The target is a carbon monoxide dehydrogenase from Deinococcus, or possibly one domain of it: MTRLHLQGQETLPGAPALLTALLSDPEALARCVPGVRRTEELGPQQAKLWVNVVWQGREAVIPLELQVTGHDPPALRLSGQGLGHRATLGFSVRLGNSDGPHTHCEWKAEGQVTGPATLLSRRAIQAGAEQLIRRTIRNLRSELEQRAGLLA

The starting minibinder is: SYEEKIDRVTELVEEGVNSPEKLRELIDLAEQARRSGDGDFLAYVLMQMQQPGIEEFLAKQSPELLEKYRKLRGAFEEFIRRKAQ

Computed backbone of the complex, before any changes:
Amino acid sequence: MTRLHLQGQETLPGAPALLTALLSDPEALARCVPGVRRTEELGPQQAKLWVNVVWQGREAVIPLELQVTGHDPPALRLSGQGLGHRATLGFSVRLGNSDGPHTHCEWKAEGQVTGPATLLSRRAIQAGAEQLIRRTIRNLRSELEQRAGLLA
Amino acid sequence: SYEEKIDRVTELVEEGVNSPEKLRELIDLAEQARRSGDGDFLAYVLMQMQQPGIEEFLAKQSPELLEKYRKLRGAFEEFIRRKAQ
Repeated sequence: MTRLHLQGQETLPGAPALLTALLSDPEALARCVPGVRRTEELGPQQAKLWVNVVWQGREAVIPLELQVTGHDPPALRLSGQGLGHRATLGFSVRLGNSDGPHTHCEWKAEGQVTGPATLLSRRAIQAGAEQLIRRTIRNLRSELEQRAGLLA
Repeated sequence: SYEEKIDRVTELVEEGVNSPEKLRELIDLAEQARRSGDGDFLAYVLMQMQQPGIEEFLAKQSPELLEKYRKLRGAFEEFIRRKAQ
């Protein structure tokens, strides 16, 4: 088992209310996950998503669950298992002051992974998780730009 | 440094692995890691390159790149098997 602790800061387009709305919409968040092929809303705070992953030349579509776990501050949890692994990653986001069309955000992520990948160093696993988070934020930024443009 | 290497790989794959130049640099980084025995970094590079259709894309660009990729993937698999013992 490898425990993960990550944090960062981002400046995202949109007012705090827009960010809160998106961060409280589990299916919209699920669509931002890299490699997602399909999503399904399971409830107002829960979505299922199917993600295409590759491990050591093996390709699989793995079901994951995304759950909104808090609203003030916004918080969510992503979990699943596949290819001999089990992972859980919880996120929380602090929304700072808006300055014009943008909002400053501080995020924290905590989680754990079990399975063959834990034979790698914590540094390598955390680097991989951070890359996944950066790709997700990029997709989220694009979604926020779209929604903010529709309001203008 | 190790952080600089991670950052470079992150930059190369940020928009997906979609150019021969990016693929060649990734393969070179993985080969350097294999030669130096840095199994963790080798694994990181290969995990970032492993996408659906990657072998078809590599074959289209250069048979030599596909061969190198397959050899590096074999080295990654061996690294994991050795650590599991």

The site on the target has two neighboring parts. A mostly helical stretch runs from P116 to R138, with L119, L120 and S121 at one end, the small A124, A127 and G128 in the middle, and Q131, R134, R135 and R138 at the other end. Beside it lie strand and loop residues, including V54, W55, Q56, G57 and E59.

All structures and binding outcomes here come from predictions of the interface, and none has been tested experimentally. Each design mutates the template, the best binder so far, and is compared with it.

What does P52->K do to the starting binder? Predicted binding is greatly reduced. This loop proline rests against target V54 and E59, while the lysine design cannot be placed with confidence. Proline's compact, rigid ring may both fit this surface and hold the loop in shape.

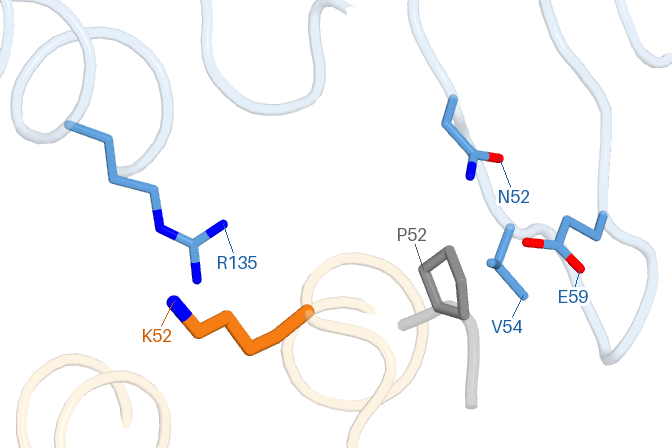
P52->K is laid onto the template's pose near target V54 and E59, with the old side chain gray, the new one orange and target residues blue. Dashes in these pictures mark polar contacts in a single prediction; the text follows the consensus of the predictions, so the two can differ.

How does D40->V fare? It is strongly disfavored by the calculation. D40, in binder helix 3, hydrogen-bonds to both the backbone and side chain of target S121. Valine's side chain can make neither bond, which probably explains why no reliable pose emerges.

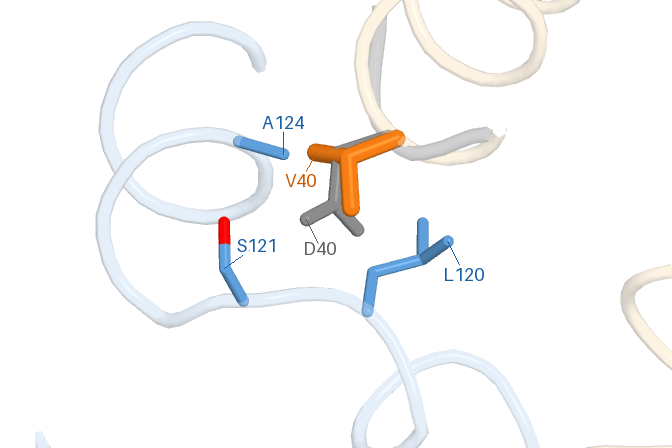
D40->V is overlaid on the template's pose beside target L120, S121 and A124.

What follows from E14->I + Q50->R + P52->M? Predicted affinity is far lower. In the template, E14 forms a salt bridge with target R138, Q50 hydrogen-bonds to the backbone of target Q56 and G57, and P52 meets target V54. The new complex is uncertain, and with all three changed, no single mutation can be blamed.

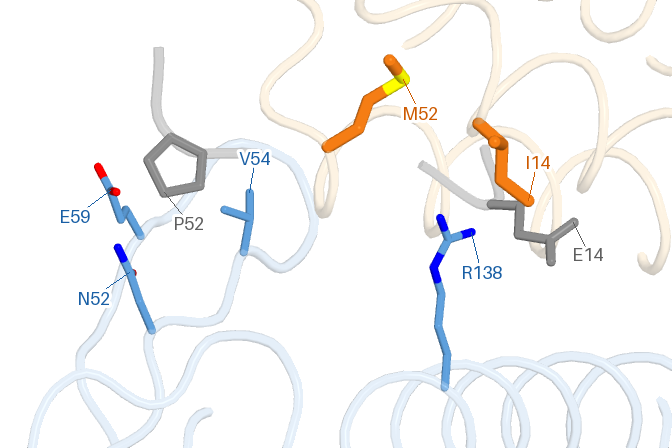
E14->I and P52->M are overlaid on the template's pose near target V54, E59 and R138.

What is the effect of E77->D? It is predicted to be deleterious. E77, in binder helix 5, lies against target Q56, and the aspartate design has no dependable pose. Aspartate holds the same charge closer to the helix and is a poorer helix former, but the contacts do not establish a cause.

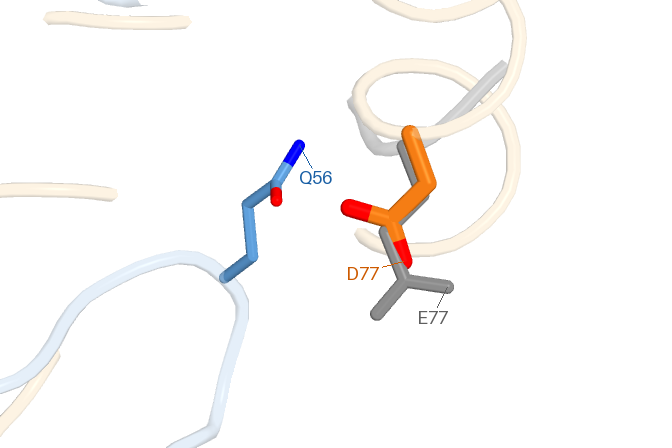
E77->D is shown with target Q56.

How does the calculation treat E15->Q? Predicted binding is reduced. This binder loop residue only grazes target R138, yet the placement becomes uncertain without it. Glutamine is similar in size but uncharged, so a lost attraction to the arginine is a plausible reason.

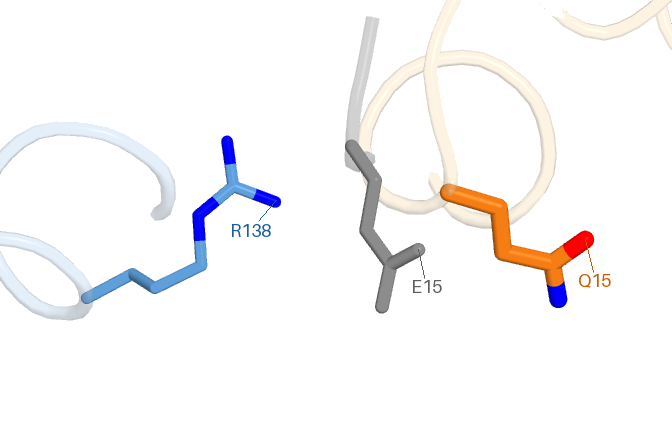
E15->Q is shown with target R138.

What happens with K83->S? Predicted affinity drops sharply. K83, in binder helix 5, leans on target L119 and hydrogen-bonds to its backbone. Serine is probably too short to do either, and the binder finds no convincing position.

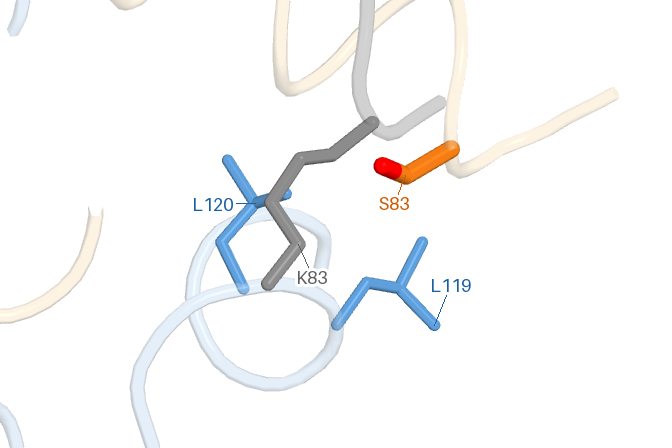
K83->S appears beside target L119 and L120.

Where does R73->Y lead? The calculation disfavors it. R73, also in helix 5, only brushes target Q56 and G57. A rigid aromatic ring may suit that loop less than a flexible, charged chain, but the tyrosine design's pose is too uncertain to tell.

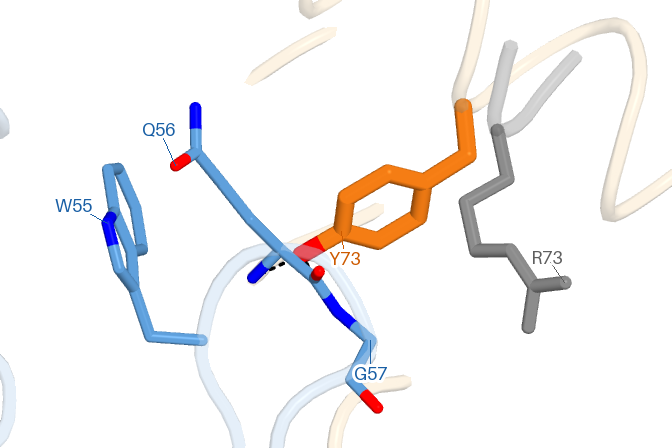
R73->Y appears near target W55, Q56 and G57.

What does E15->D do? Predicted binding is essentially unchanged, so the template keeps E15. The aspartate turns a marginal contact with target R138 into a salt bridge, without overall gain. Set beside the glutamine result, this suggests that charge matters more here than length.

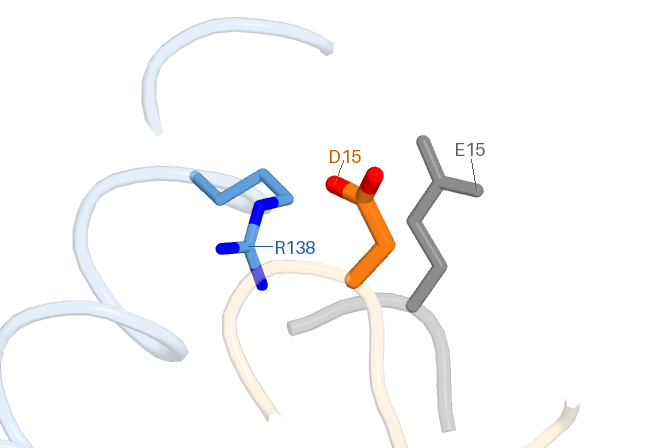
E15->D is shown with target R138.

How does E15->A + D40->I + F76->L compare? It is predicted to be highly deleterious. It removes the charge near target R138, the hydrogen bonds to target S121, and the binder's aromatic ring against target W55 and Q56. No trustworthy pose remains, and any of these losses could contribute.

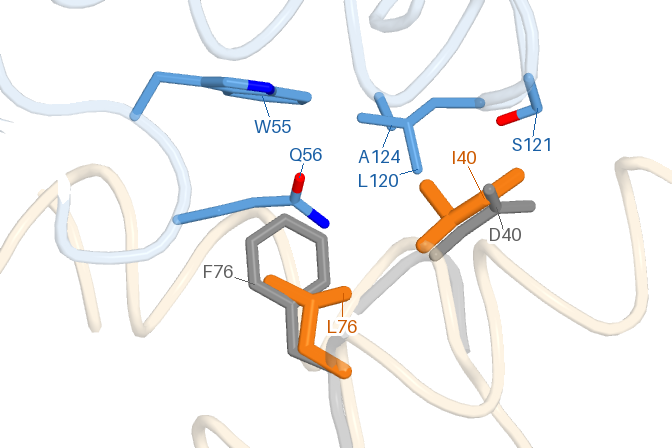
D40->I and F76->L are overlaid on the template's pose near target W55, Q56, L120 and S121.

What comes of I6->V? It is predicted to be neutral and is not carried forward. Either side chain, on binder helix 1, makes only glancing contact with target A127, so one carbon fewer appears to cost little.

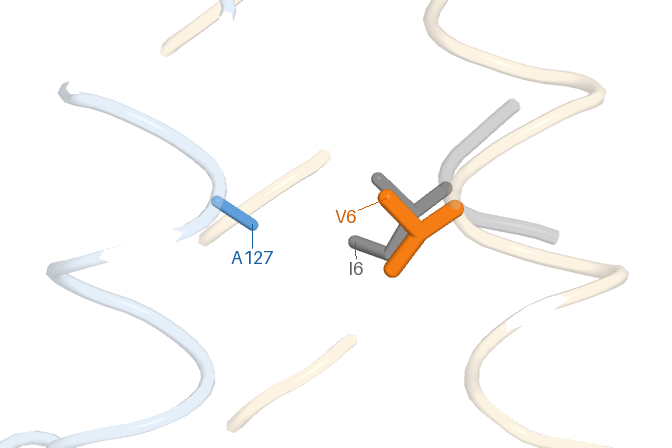
I6->V is shown with target A127.

What is the result of F76->N? Predicted binding is severely reduced. F76, in binder helix 5, sits against target W55 and Q56, and the asparagine design cannot be positioned reliably. A small polar amide is likely a poor substitute for a broad nonpolar ring next to tryptophan.

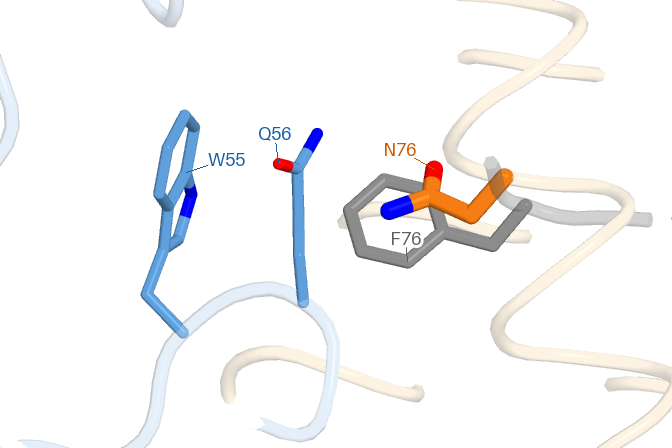
F76->N appears beside target W55 and Q56.

How does D40->R + F76->L + K83->R fare? The calculation strongly disfavors it and yields no clear pose. The mutations reverse the charge facing target S121, remove the ring beside target W55 and enlarge the basic group at target L119. Their effects cannot be separated, though every replacement of D40 or F76 has accompanied a large predicted loss.

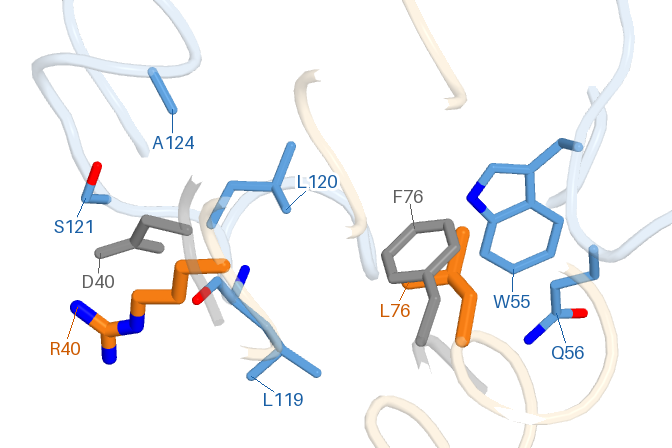
D40->R and F76->L are shown with target W55, Q56, L119, L120 and S121.

What does Y2->F do? Predicted binding is improved, and this design becomes the template. In binder helix 1, tyrosine lies against target R123, whereas phenylalanine reaches both R123 and A124. Without the hydroxyl, the ring may settle more easily against the alanine's methyl group.

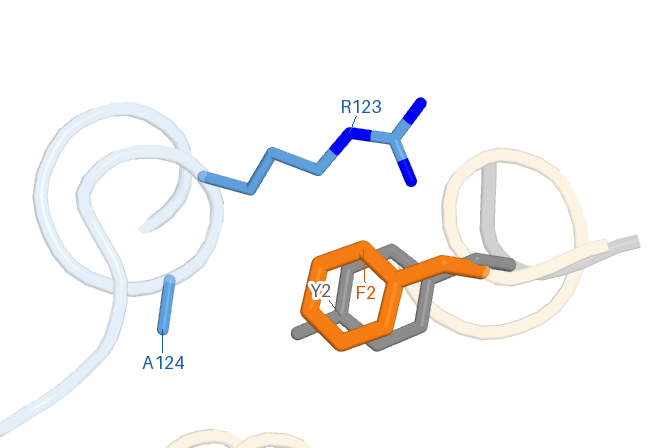
Y2->F is shown with target R123 and A124.

What happens when Y44->F is added? Predicted affinity is higher, and the template now carries both phenylalanines. Either ring, on binder helix 3, covers target A127 and G128, which have no polar side chain to partner a hydroxyl. Removing it may spare the cost of burying a polar group. Binder T10 and E14 also gain contacts with target R134, the latter a salt bridge.

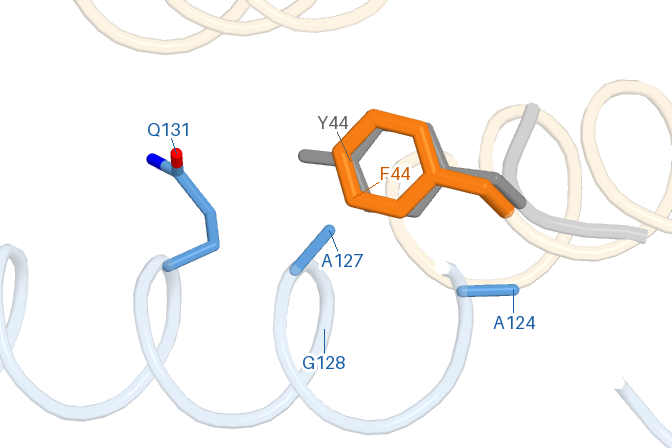
Y44->F is shown with target A124, A127, G128 and Q131.

What is the effect of I80->H? It is predicted to be strongly deleterious. I80, in binder helix 5, nestles against target L119 and L120. Histidine keeps those contacts and adds a hydrogen bond to the backbone of target P116, but binder F2, E3 and T10 lose contacts with target A124, R123 and R134, respectively. A polar ring among leucines may shift the whole binder, outweighing the new bond.

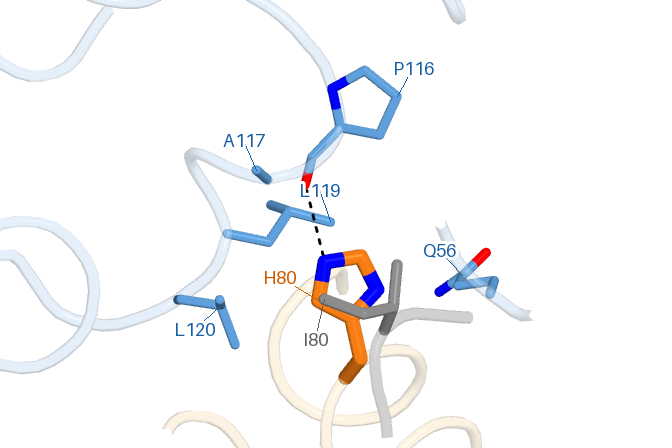
I80->H appears among target P116, L119 and L120.

How does E14->D + Q50->E + E77->S compare? It is favored by the calculation and becomes the template. Binder D14 forms salt bridges with both target R134 and R138, where glutamate bridged only R134. Binder E50 stays against target V54, its hydrogen bond going to the backbone of target G57 instead of Q56. Binder S77 hardly reaches target Q56, so close contact there seems dispensable. Elsewhere, binder Q48 gains a hydrogen bond to target R135, and binder M47 leaves target L120. The paired salt bridges are an appealing explanation, but none of the mutations is tested alone.

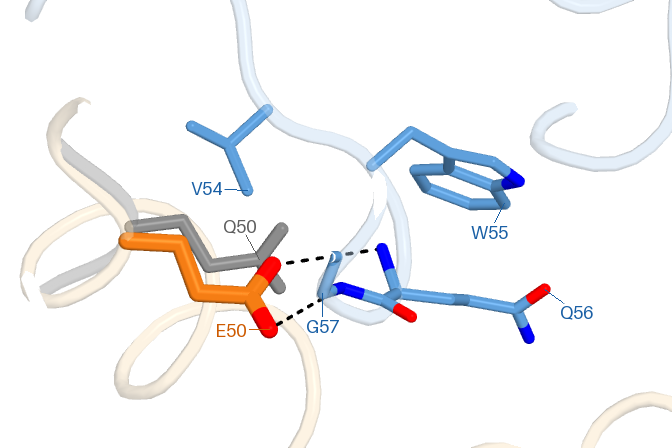
Q50->E is shown with target V54, W55, Q56 and G57.

What follows from T10->N + E56->K + F79->M? Predicted affinity is lower. In binder helix 1, T10 hydrogen-bonds to target Q131 and lies against target R134, while asparagine only skims them. Binder position 56, in helix 4, has no lasting target contact either way. In helix 5, F79 rests on target L120, which methionine scarcely reaches. Binder Q48 also loses its bond to target R135, so several explanations are open.

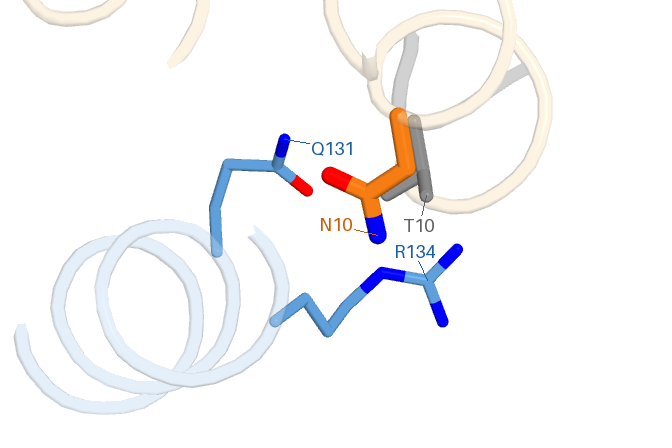
T10->N, one of this design's mutations, is shown with target Q131 and R134.

What does T10->N do by itself? Predicted binding is about unchanged, and the template keeps T10. The hydrogen bond to target Q131 again disappears, while binder V13 gains contact with that glutamine and binder F44 loses it. The previous decline therefore probably involves F79->M, E56->K or the combination, with F79 the more direct suspect because it touches the target.

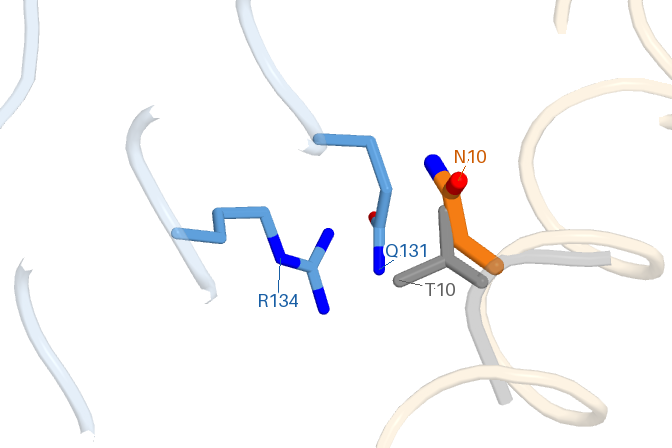
T10->N alone is shown with target Q131 and R134.

The best design overall carries Y2->F + E14->D + Y44->F + Q50->E + E77->S. Its interface is modelled with confidence, and its predicted binding is greatly improved over the start: SFEEKIDRVTELVDEGVNSPEKLRELIDLAEQARRSGDGDFLAFVLMQMEQPGIEEFLAKQSPELLEKYRKLRGAFSEFIRRKAQ

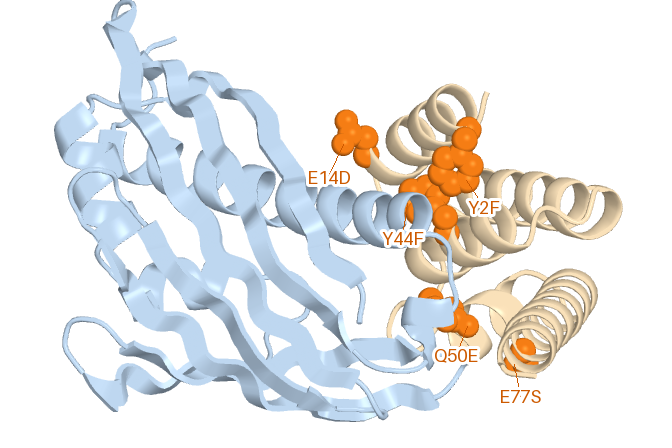
The whole final complex shows the target in pale blue and the binder in pale orange, with side chains that differ from the start as orange spheres.

The predictions favor nonpolar binder side chains on this target's nonpolar patches: phenylalanine rather than tyrosine at 2 and 44, against target A124, A127 and G128; phenylalanine at 76, beside target W55; and isoleucine at 80, on target L119 and L120, probably helped by phenylalanine at 79. Around these, they favor keeping binder D40 for its hydrogen bonds to target S121, P52 against target V54, and the long K83 at target L119. Acidic side chains at binder 14 and 15 suit the end bearing target R134 and R138, although D14, E50 and S77 are supported only as a group.

Binder positions 6 and 10 tolerate the modest changes tried. The calculations argue against polar replacements at 76 or 80, losing the acid at 15 or 40, and placing lysine at 52, tyrosine at 73, aspartate at 77 or serine at 83. An extra hydrogen bond or salt bridge does not by itself ensure higher predicted affinity.